User: What chemical problem does this site on the ribosomal processing cysteine protease Prp pose for a nanobody?

Target: MIVVTMTQSSLTIDGHAARPAGVPAGNNIVCAAVSALTLTLIEGMRAVAGMRIDTEERDGRIRIGWMQMNEKGRALLDTWLIGIQNIRDSYGEITIL

Starting nanobody: EVQLVESGGGVVQPGRSLRLSCAASGFDISYYSMHWVRQAPGKGLEWIGYIDYSGKTKYNPSLKSLVTISRDDSTNTLYLQMNSLRAEDTAIYYCAKGLPGGETVEPLKFLEYWGKGTLVTVSS

Co-folded model of the target and the binder:
């Protein structure tokens, strides 16, 4: 189960997707999809939006923090969240708080 | 936890005005688009409008002259002012938490956190 938590200044993605019924360990496409979208968001926030962000990855948790959001950063975050919702709607395994 | 609690509904006479409130907890409403949606008896959901992080508002064109959305960031509360109420405005009114940027051509699609709603009955 992946849990997504968003605040005014941070985004946290916590946990690994639980194995869907019939899917072997290590083949969870939900984790791969979430990771790809999240890495793209991090690089987009820095390179496209010009944001200063802090990242921490530890024990199955990714935390992204920022002091100052801007319009490009909000657009990237909205796009990321739409992608996360699509993955959840297709495969489950994600709770958005 | 994200919670949204609407209040201010009730029975009102046609032609009167009413202000609904939505108390938010578990997040800061100033970061998100915040939306009002209504559902008349036996009808589908009708999007009313939003206020975004910058304070910009956008309304359903059919309701634009009748409603005003505002918020009070210090109390984390969203408001809907409705004027010149008619029987057709009888509905359950919901507030909902939207995307951080908020603007979309499909306003209802991305509203995952909703209040329980408050009933407004316009009785002639």

Model: The site spans helices, strands and a loop, mixing hydrophobic side chains with charged and polar ones. A binder must cover the former without stranding the latter. All structures and binding effects here, however plausible, are computed rather than measured. Numbering is sequential along each chain and follows no antibody scheme. Each variant is compared with the parent, the best design so far.

User: Binder Pro100 touches target Met6 and Leu77, with a backbone hydrogen bond to Arg74. Binder Glu112 hydrogen-bonds to target Gln85 and pairs with Arg88. Does Pro100 to Val with Glu112 to Asp strengthen or weaken the complex?

Model: It is predicted to weaken it. No reliable pose emerges, so the cause is unclear and neither mutation can be blamed alone.

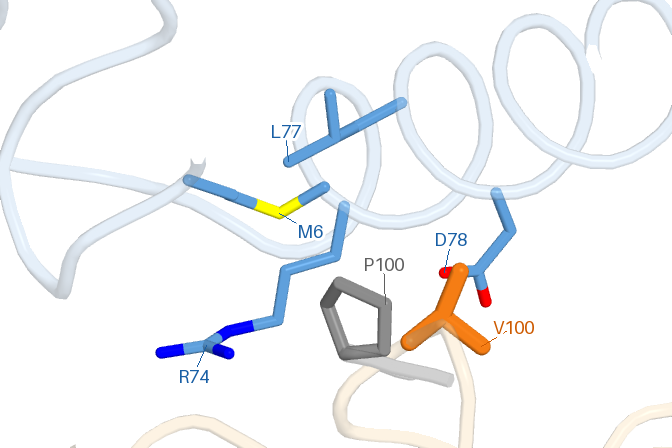
Pro100 to Val, overlaid on the parent's pose, with the old side chain gray, the new orange, and target Met6, Arg74, Leu77 and Asp78 blue. Throughout, dashed lines are the polar contacts of just the one model drawn; the discussion ignores those that don't recur across predictions.

User: Binder Phe110 rests on target Ile82. Would Pro100 to Ile with Phe110 to Tyr bind any differently?

Model: Yes, more strongly in the prediction, and this becomes the parent. Tyr110 keeps target Ile82, while Ile100 keeps Met6 and Leu77, adds Leu81 and makes its backbone hydrogen bond with Asp78. Isoleucine's larger side chain and backbone NH may help, though the mutations are not separated.

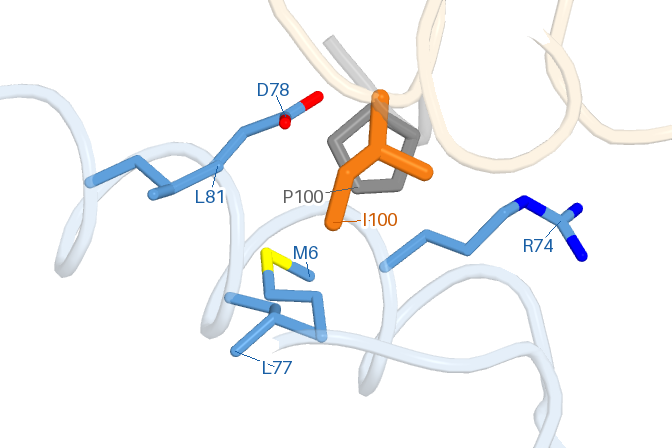
Pro100 to Ile beside target Met6, Leu77, Asp78 and Leu81.

User: Binder Leu99 touches target Asp78 and shares Ile82 with binder Tyr110. Leu99 to Val plus Tyr110 to Asn: good idea or bad for binding?

Model: Bad idea; predicted binding drops sharply. The pose is uncertain, but two smaller side chains may leave target Ile82 poorly covered.

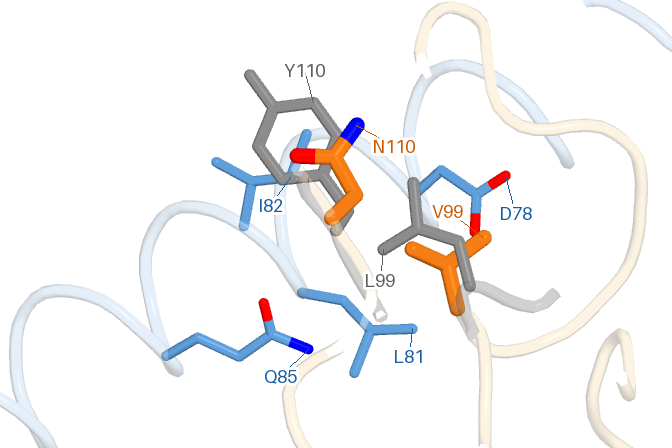
Leu99 to Val and Tyr110 to Asn, overlaid on the parent's pose near target Asp78 and Ile82.

User: Binder Tyr53 lies against target Arg74, and Ile100 against Met6, Leu77 and Leu81. Which binds more tightly, the parent or Tyr53 to Arg with Ile100 to Val?

Model: The parent is expected to. Without a dependable pose, repulsion between arginines and reduced packing by valine are only guesses.

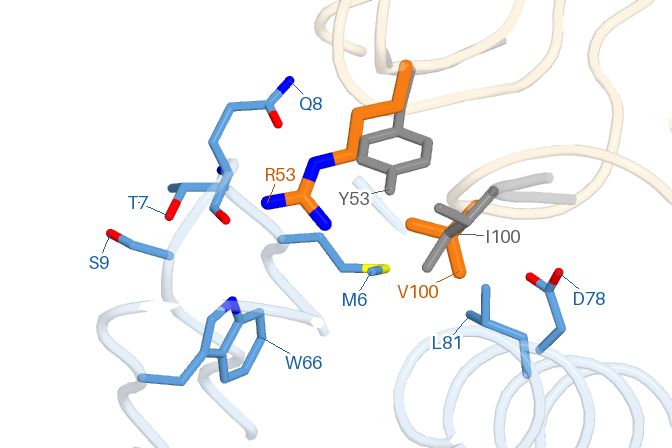
Tyr53 to Arg and Ile100 to Val, overlaid on the parent's pose near target Met6, Asp78 and Leu81.

User: Binder Glu112 still engages target Gln85 and Arg88. Does Glu112 to Asp alone weaken or strengthen binding?

Model: It strengthens modelled binding and is carried forward. Yet Asp112 only grazes target Gln85, and the salt bridge is gone. Binder Leu99 shifts toward target Gln85, and Ile100 trades target Met6 and Leu77 for Ile82. The loop may sit better, but the contacts offer no clear explanation.

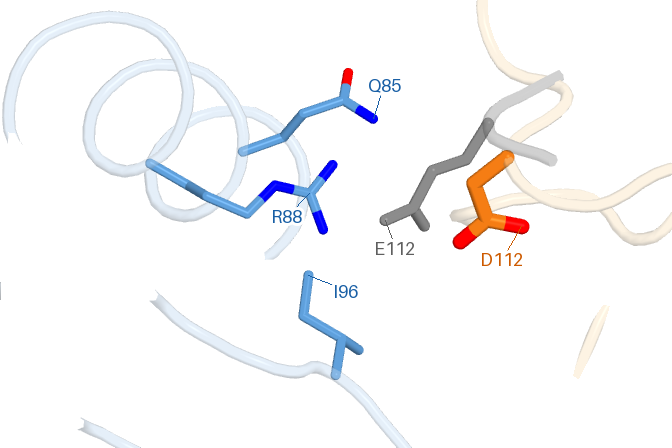
Glu112 to Asp near target Gln85, Arg88 and Ile96.

User: Binder Tyr31 covers target Met6, Thr7 and Gln8, hydrogen-bonding to Gln8 and Arg74. Binder Gly101 has a backbone hydrogen bond to target Asp78. Estimate whether Tyr31 to Val with Gly101 to Ser improves, impairs or maintains binding.

Model: It likely improves predicted binding, giving a new parent. Val31 keeps the packing without those hydrogen bonds, and Ser101 adds a second bond to target Asp78. Binder Phe27, Ser30 and Tyr32 gain target Leu97, Gln8 and Ile96, respectively. The added hydroxyl and a closer CDR1 fit could both contribute.

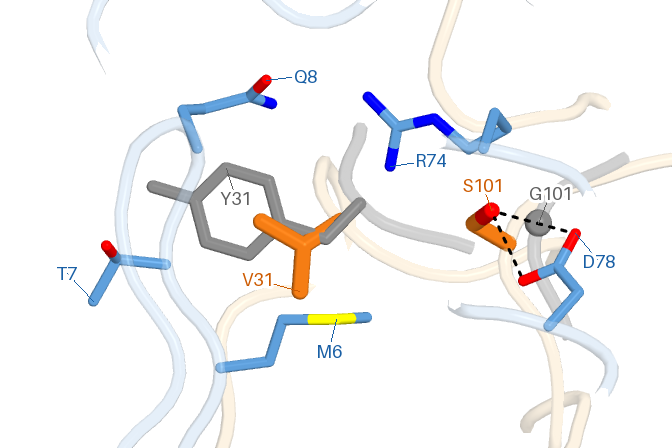
Tyr31 to Val and Gly101 to Ser near target Met6, Gln8 and Asp78.

User: Binder Leu99 now meets target Leu81, Ile82 and Gln85, and Ile100 meets Asp78 and Ile82. Does Leu99 to Trp with Ile100 to Asn strengthen or weaken the complex?

Model: It greatly weakens the computed complex. Trp99 loses target Gln85, Asn100 leaves Ile82, and binder Gly102 loses its backbone bond to target Asp78. Extra bulk beside a polar replacement probably fits this helix poorly.

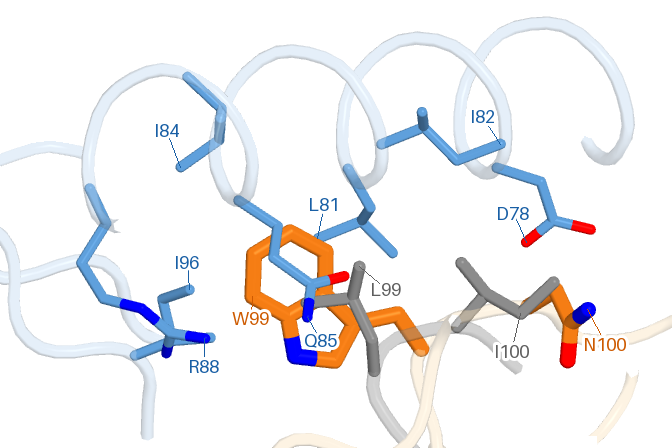
Leu99 to Trp and Ile100 to Asn near target Asp78, Leu81, Ile82 and Gln85.

User: Binder Val31 covers target Met6 through Gln8. Binder Tyr32 contacts target Met6, Ile96 and Leu97, hydrogen-bonding to Leu97's backbone. Would Val31 to Ile with Tyr32 to Trp bind differently?

Model: Yes, far more weakly, by prediction. The packing persists and Trp32 even reaches target Leu81, though the hydrogen bond disappears. Crowding is possible, but the contacts don't explain so large a loss.

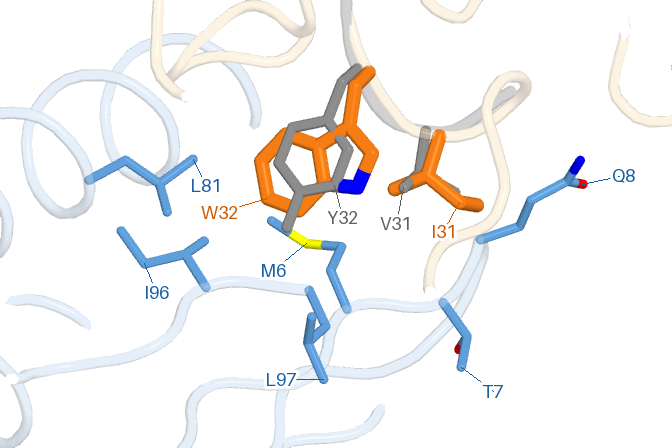
Val31 to Ile and Tyr32 to Trp near target Met6, Gln8, Leu81 and Leu97.

User: Binder Tyr113 just brushes target Thr95 and Ile96. Tyr113 to Glu, again with Tyr32 to Trp: good idea or bad?

Model: Bad idea; modelled affinity falls. Glu113 finds no lasting partner, and Trp32 again reaches target Leu81, while binder Leu99 loses Leu81 and Ile82. The larger ring may displace the leucine.

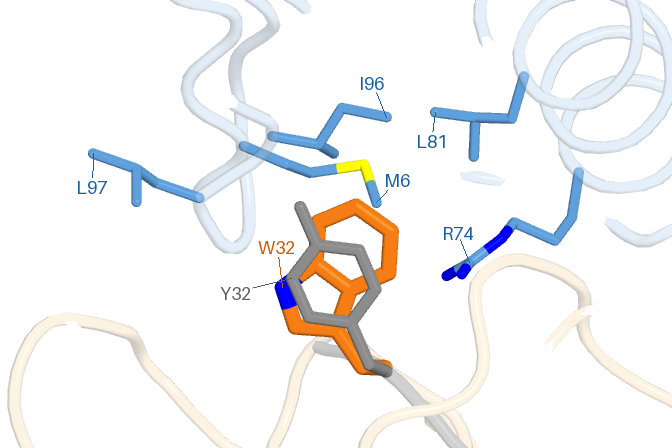
Tyr32 to Trp near target Met6, Leu81, Ile96 and Leu97.

User: Binder Ser30 and Ser101 hydrogen-bond to target Gln8 and Asp78, respectively. Which binds more tightly, the parent or Ser30 to Asp with Ser101 to Gly?

Model: The parent, in the prediction. Both positions keep their backbone bonds but lose their side-chain ones, suggesting that at least one hydroxyl matters. Binder Asp112 also loses the salt bridge to target Arg88 that it makes in this parent.

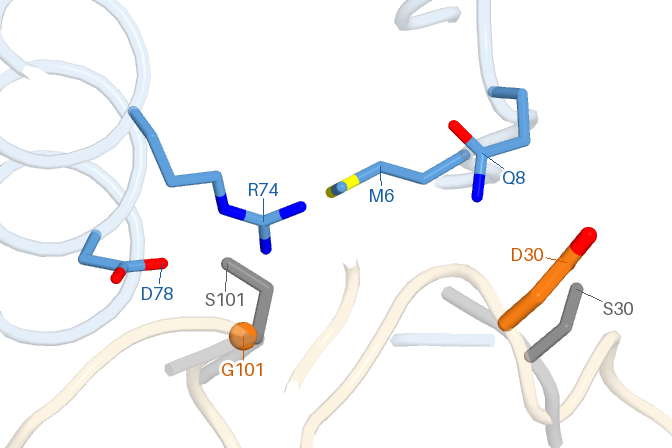
Ser30 to Asp and Ser101 to Gly near target Gln8 and Asp78.

User: Binder Phe27 leans on target Leu97, and Asp112 has that salt bridge. Does Phe27 to Lys with Asp112 to Glu weaken or strengthen binding?

Model: It weakens predicted binding. Both contacts survive, but binder Val31 loses target Met6 and binder Tyr32 loses target Ile96. Keeping the charge pair seems insufficient when packing shifts elsewhere.

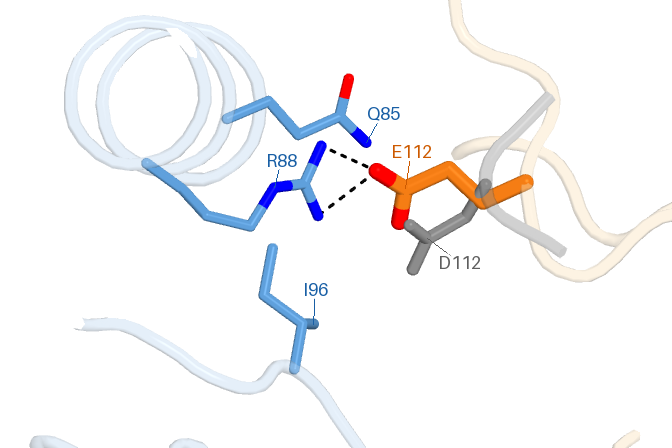
Asp112 to Glu near target Gln85, Arg88 and Ile96.

User: Binder Leu99 and Ile100 share target Ile82. Is Leu99 to Phe with Ile100 to Val likely to improve, impair or maintain binding?

Model: It is expected to impair it severely. Val100 keeps its partners, while Phe99 loses target Leu81. Shape appears to matter here, since both replacements are still hydrophobic.

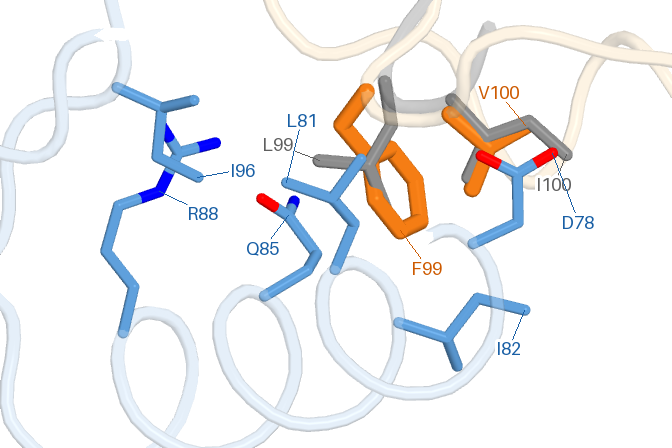
Leu99 to Phe and Ile100 to Val near target Asp78, Leu81 and Ile82.

User: Binder Tyr53 touches only target Arg74. Does Tyr53 to His strengthen or weaken the complex?

Model: This single mutation greatly weakens the predicted complex. No trustworthy pose shows why, but tyrosine's larger, electron-rich ring may suit the positive arginine better.

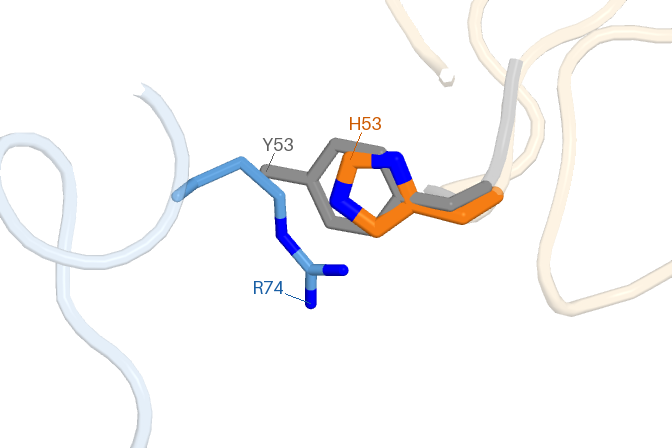
Tyr53 to His, overlaid on the parent's pose beside target Arg74.

User: Binder Val31 sits on target Met6 through Gln8, and Leu99 on Leu81, Ile82 and Gln85. Would Val31 to Tyr with Leu99 to Thr bind differently?

Model: Yes, much more weakly, as computed. Tyr31 keeps the packing, but Thr99 merely skims target Asp78 and Ile82, and binder Ser30 loses a bond to target Gln8. Threonine may be too short and polar for this patch.

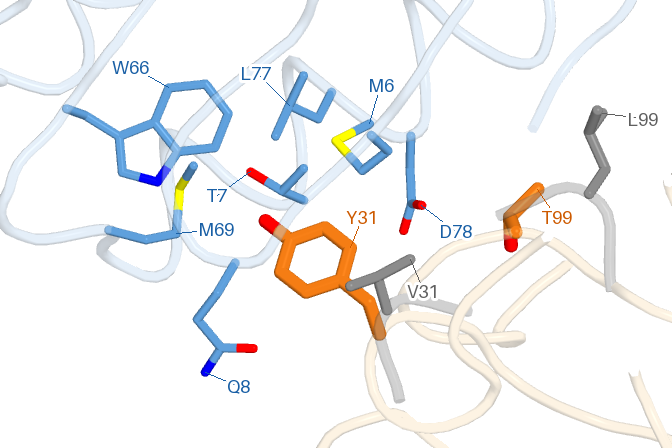
Val31 to Tyr and Leu99 to Thr near target Met6, Gln8 and Asp78.

User: Binder Tyr32 spans target Met6, Ile96 and Leu97, while Asp112 pairs with Arg88. Tyr32 to Leu plus Asp112 to Glu: good idea or bad?

Model: Bad idea; expected affinity falls steeply. Glu112 keeps the salt bridge, but Leu32 reaches only target Met6, and binder Phe27 loses target Leu97. Bridging these strands may take a ring.

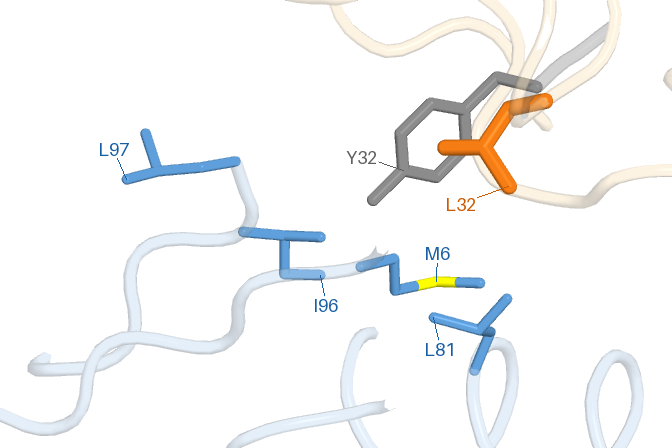
Tyr32 to Leu near target Met6, Ile96 and Leu97.

User: Binder Phe27 and Asp112 contact target Leu97 and Arg88. Which binds more tightly, the parent or Phe27 to Leu with Asp112 to Ala?

Model: The parent is predicted to. Leu27 still touches target Leu97, but Ala112 has no stable contact. The missing salt bridge is a plausible cause, though it is not isolated.

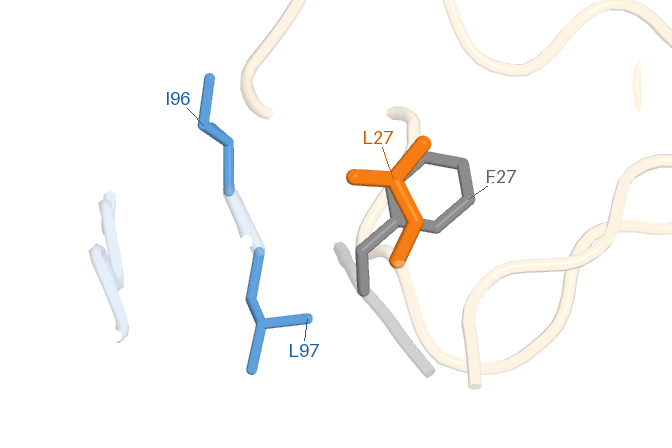
Phe27 to Leu beside target Ile96 and Leu97.

User: Binder Tyr32 hydrogen-bonds to the backbone of target Leu97. Does Tyr32 to Phe weaken or strengthen binding?

Model: Neither; modelled binding is about steady, and the parent stays. Phe32 loses that bond but keeps target Met6, Ile96 and Leu97, so the ring seems to matter more than the hydroxyl.

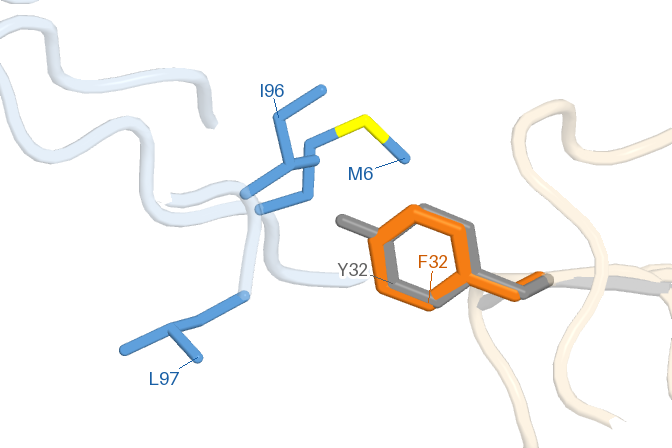
Tyr32 to Phe near target Met6, Ile96 and Leu97.

User: Binder Ser30 has backbone and side-chain hydrogen bonds to target Gln8. Estimate whether Ser30 to His improves, impairs or maintains binding.

Model: It likely impairs it, by prediction. His30 rests against target Gln8 with neither bond, suggesting that a small hydroxyl group fits this loop better.

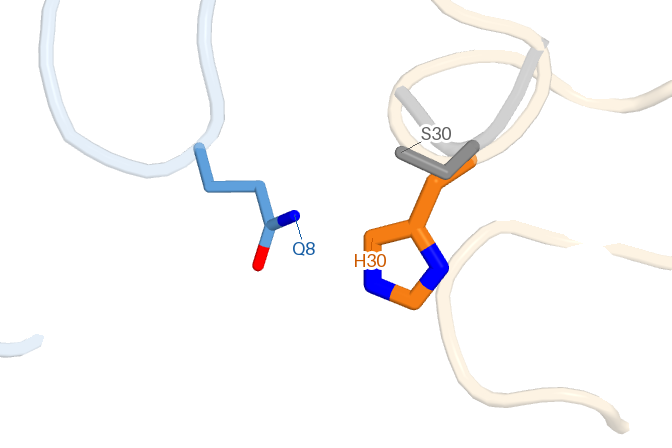
Ser30 to His beside target Gln8.

User: Which design is best overall?

Model: The one carrying Tyr31 to Val, Pro100 to Ile, Gly101 to Ser, Phe110 to Tyr and Glu112 to Asp. It is predicted to bind far better than the start, with a confidently modelled interface.

Its sequence: EVQLVESGGGVVQPGRSLRLSCAASGFDISVYSMHWVRQAPGKGLEWIGYIDYSGKTKYNPSLKSLVTISRDDSTNTLYLQMNSLRAEDTAIYYCAKGLISGETVEPLKYLDYWGKGTLVTVSS

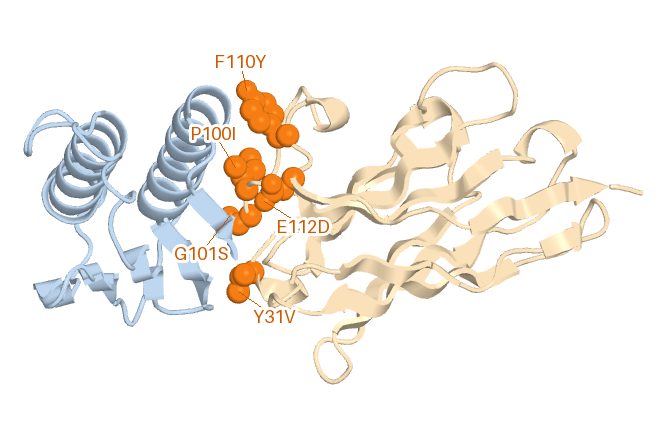
The whole final complex, with the target pale blue, the binder pale orange, and side chains that differ from the start as orange spheres.

User: What does this target want from a binder?

Model: In CDR3, the predictions favor aliphatic Leu99 and Ile100 and aromatic Tyr110 around target Ile82, hydrogen bonds from Ser101 and Gly102 to target Asp78, and a short acid, Asp112, near target Arg88. In CDR2, they favor Tyr53 against target Arg74. In CDR1, they favor Phe27 on target Leu97, compact Ser30 and Val31 by target Gln8, and tyrosine or phenylalanine at 32 across the strands.

They disfavor histidine at binder positions 30 and 53. On the less direct evidence of paired mutations, they also disfavor replacing Leu99, a smaller or polar residue at 100, and tryptophan or leucine at 32.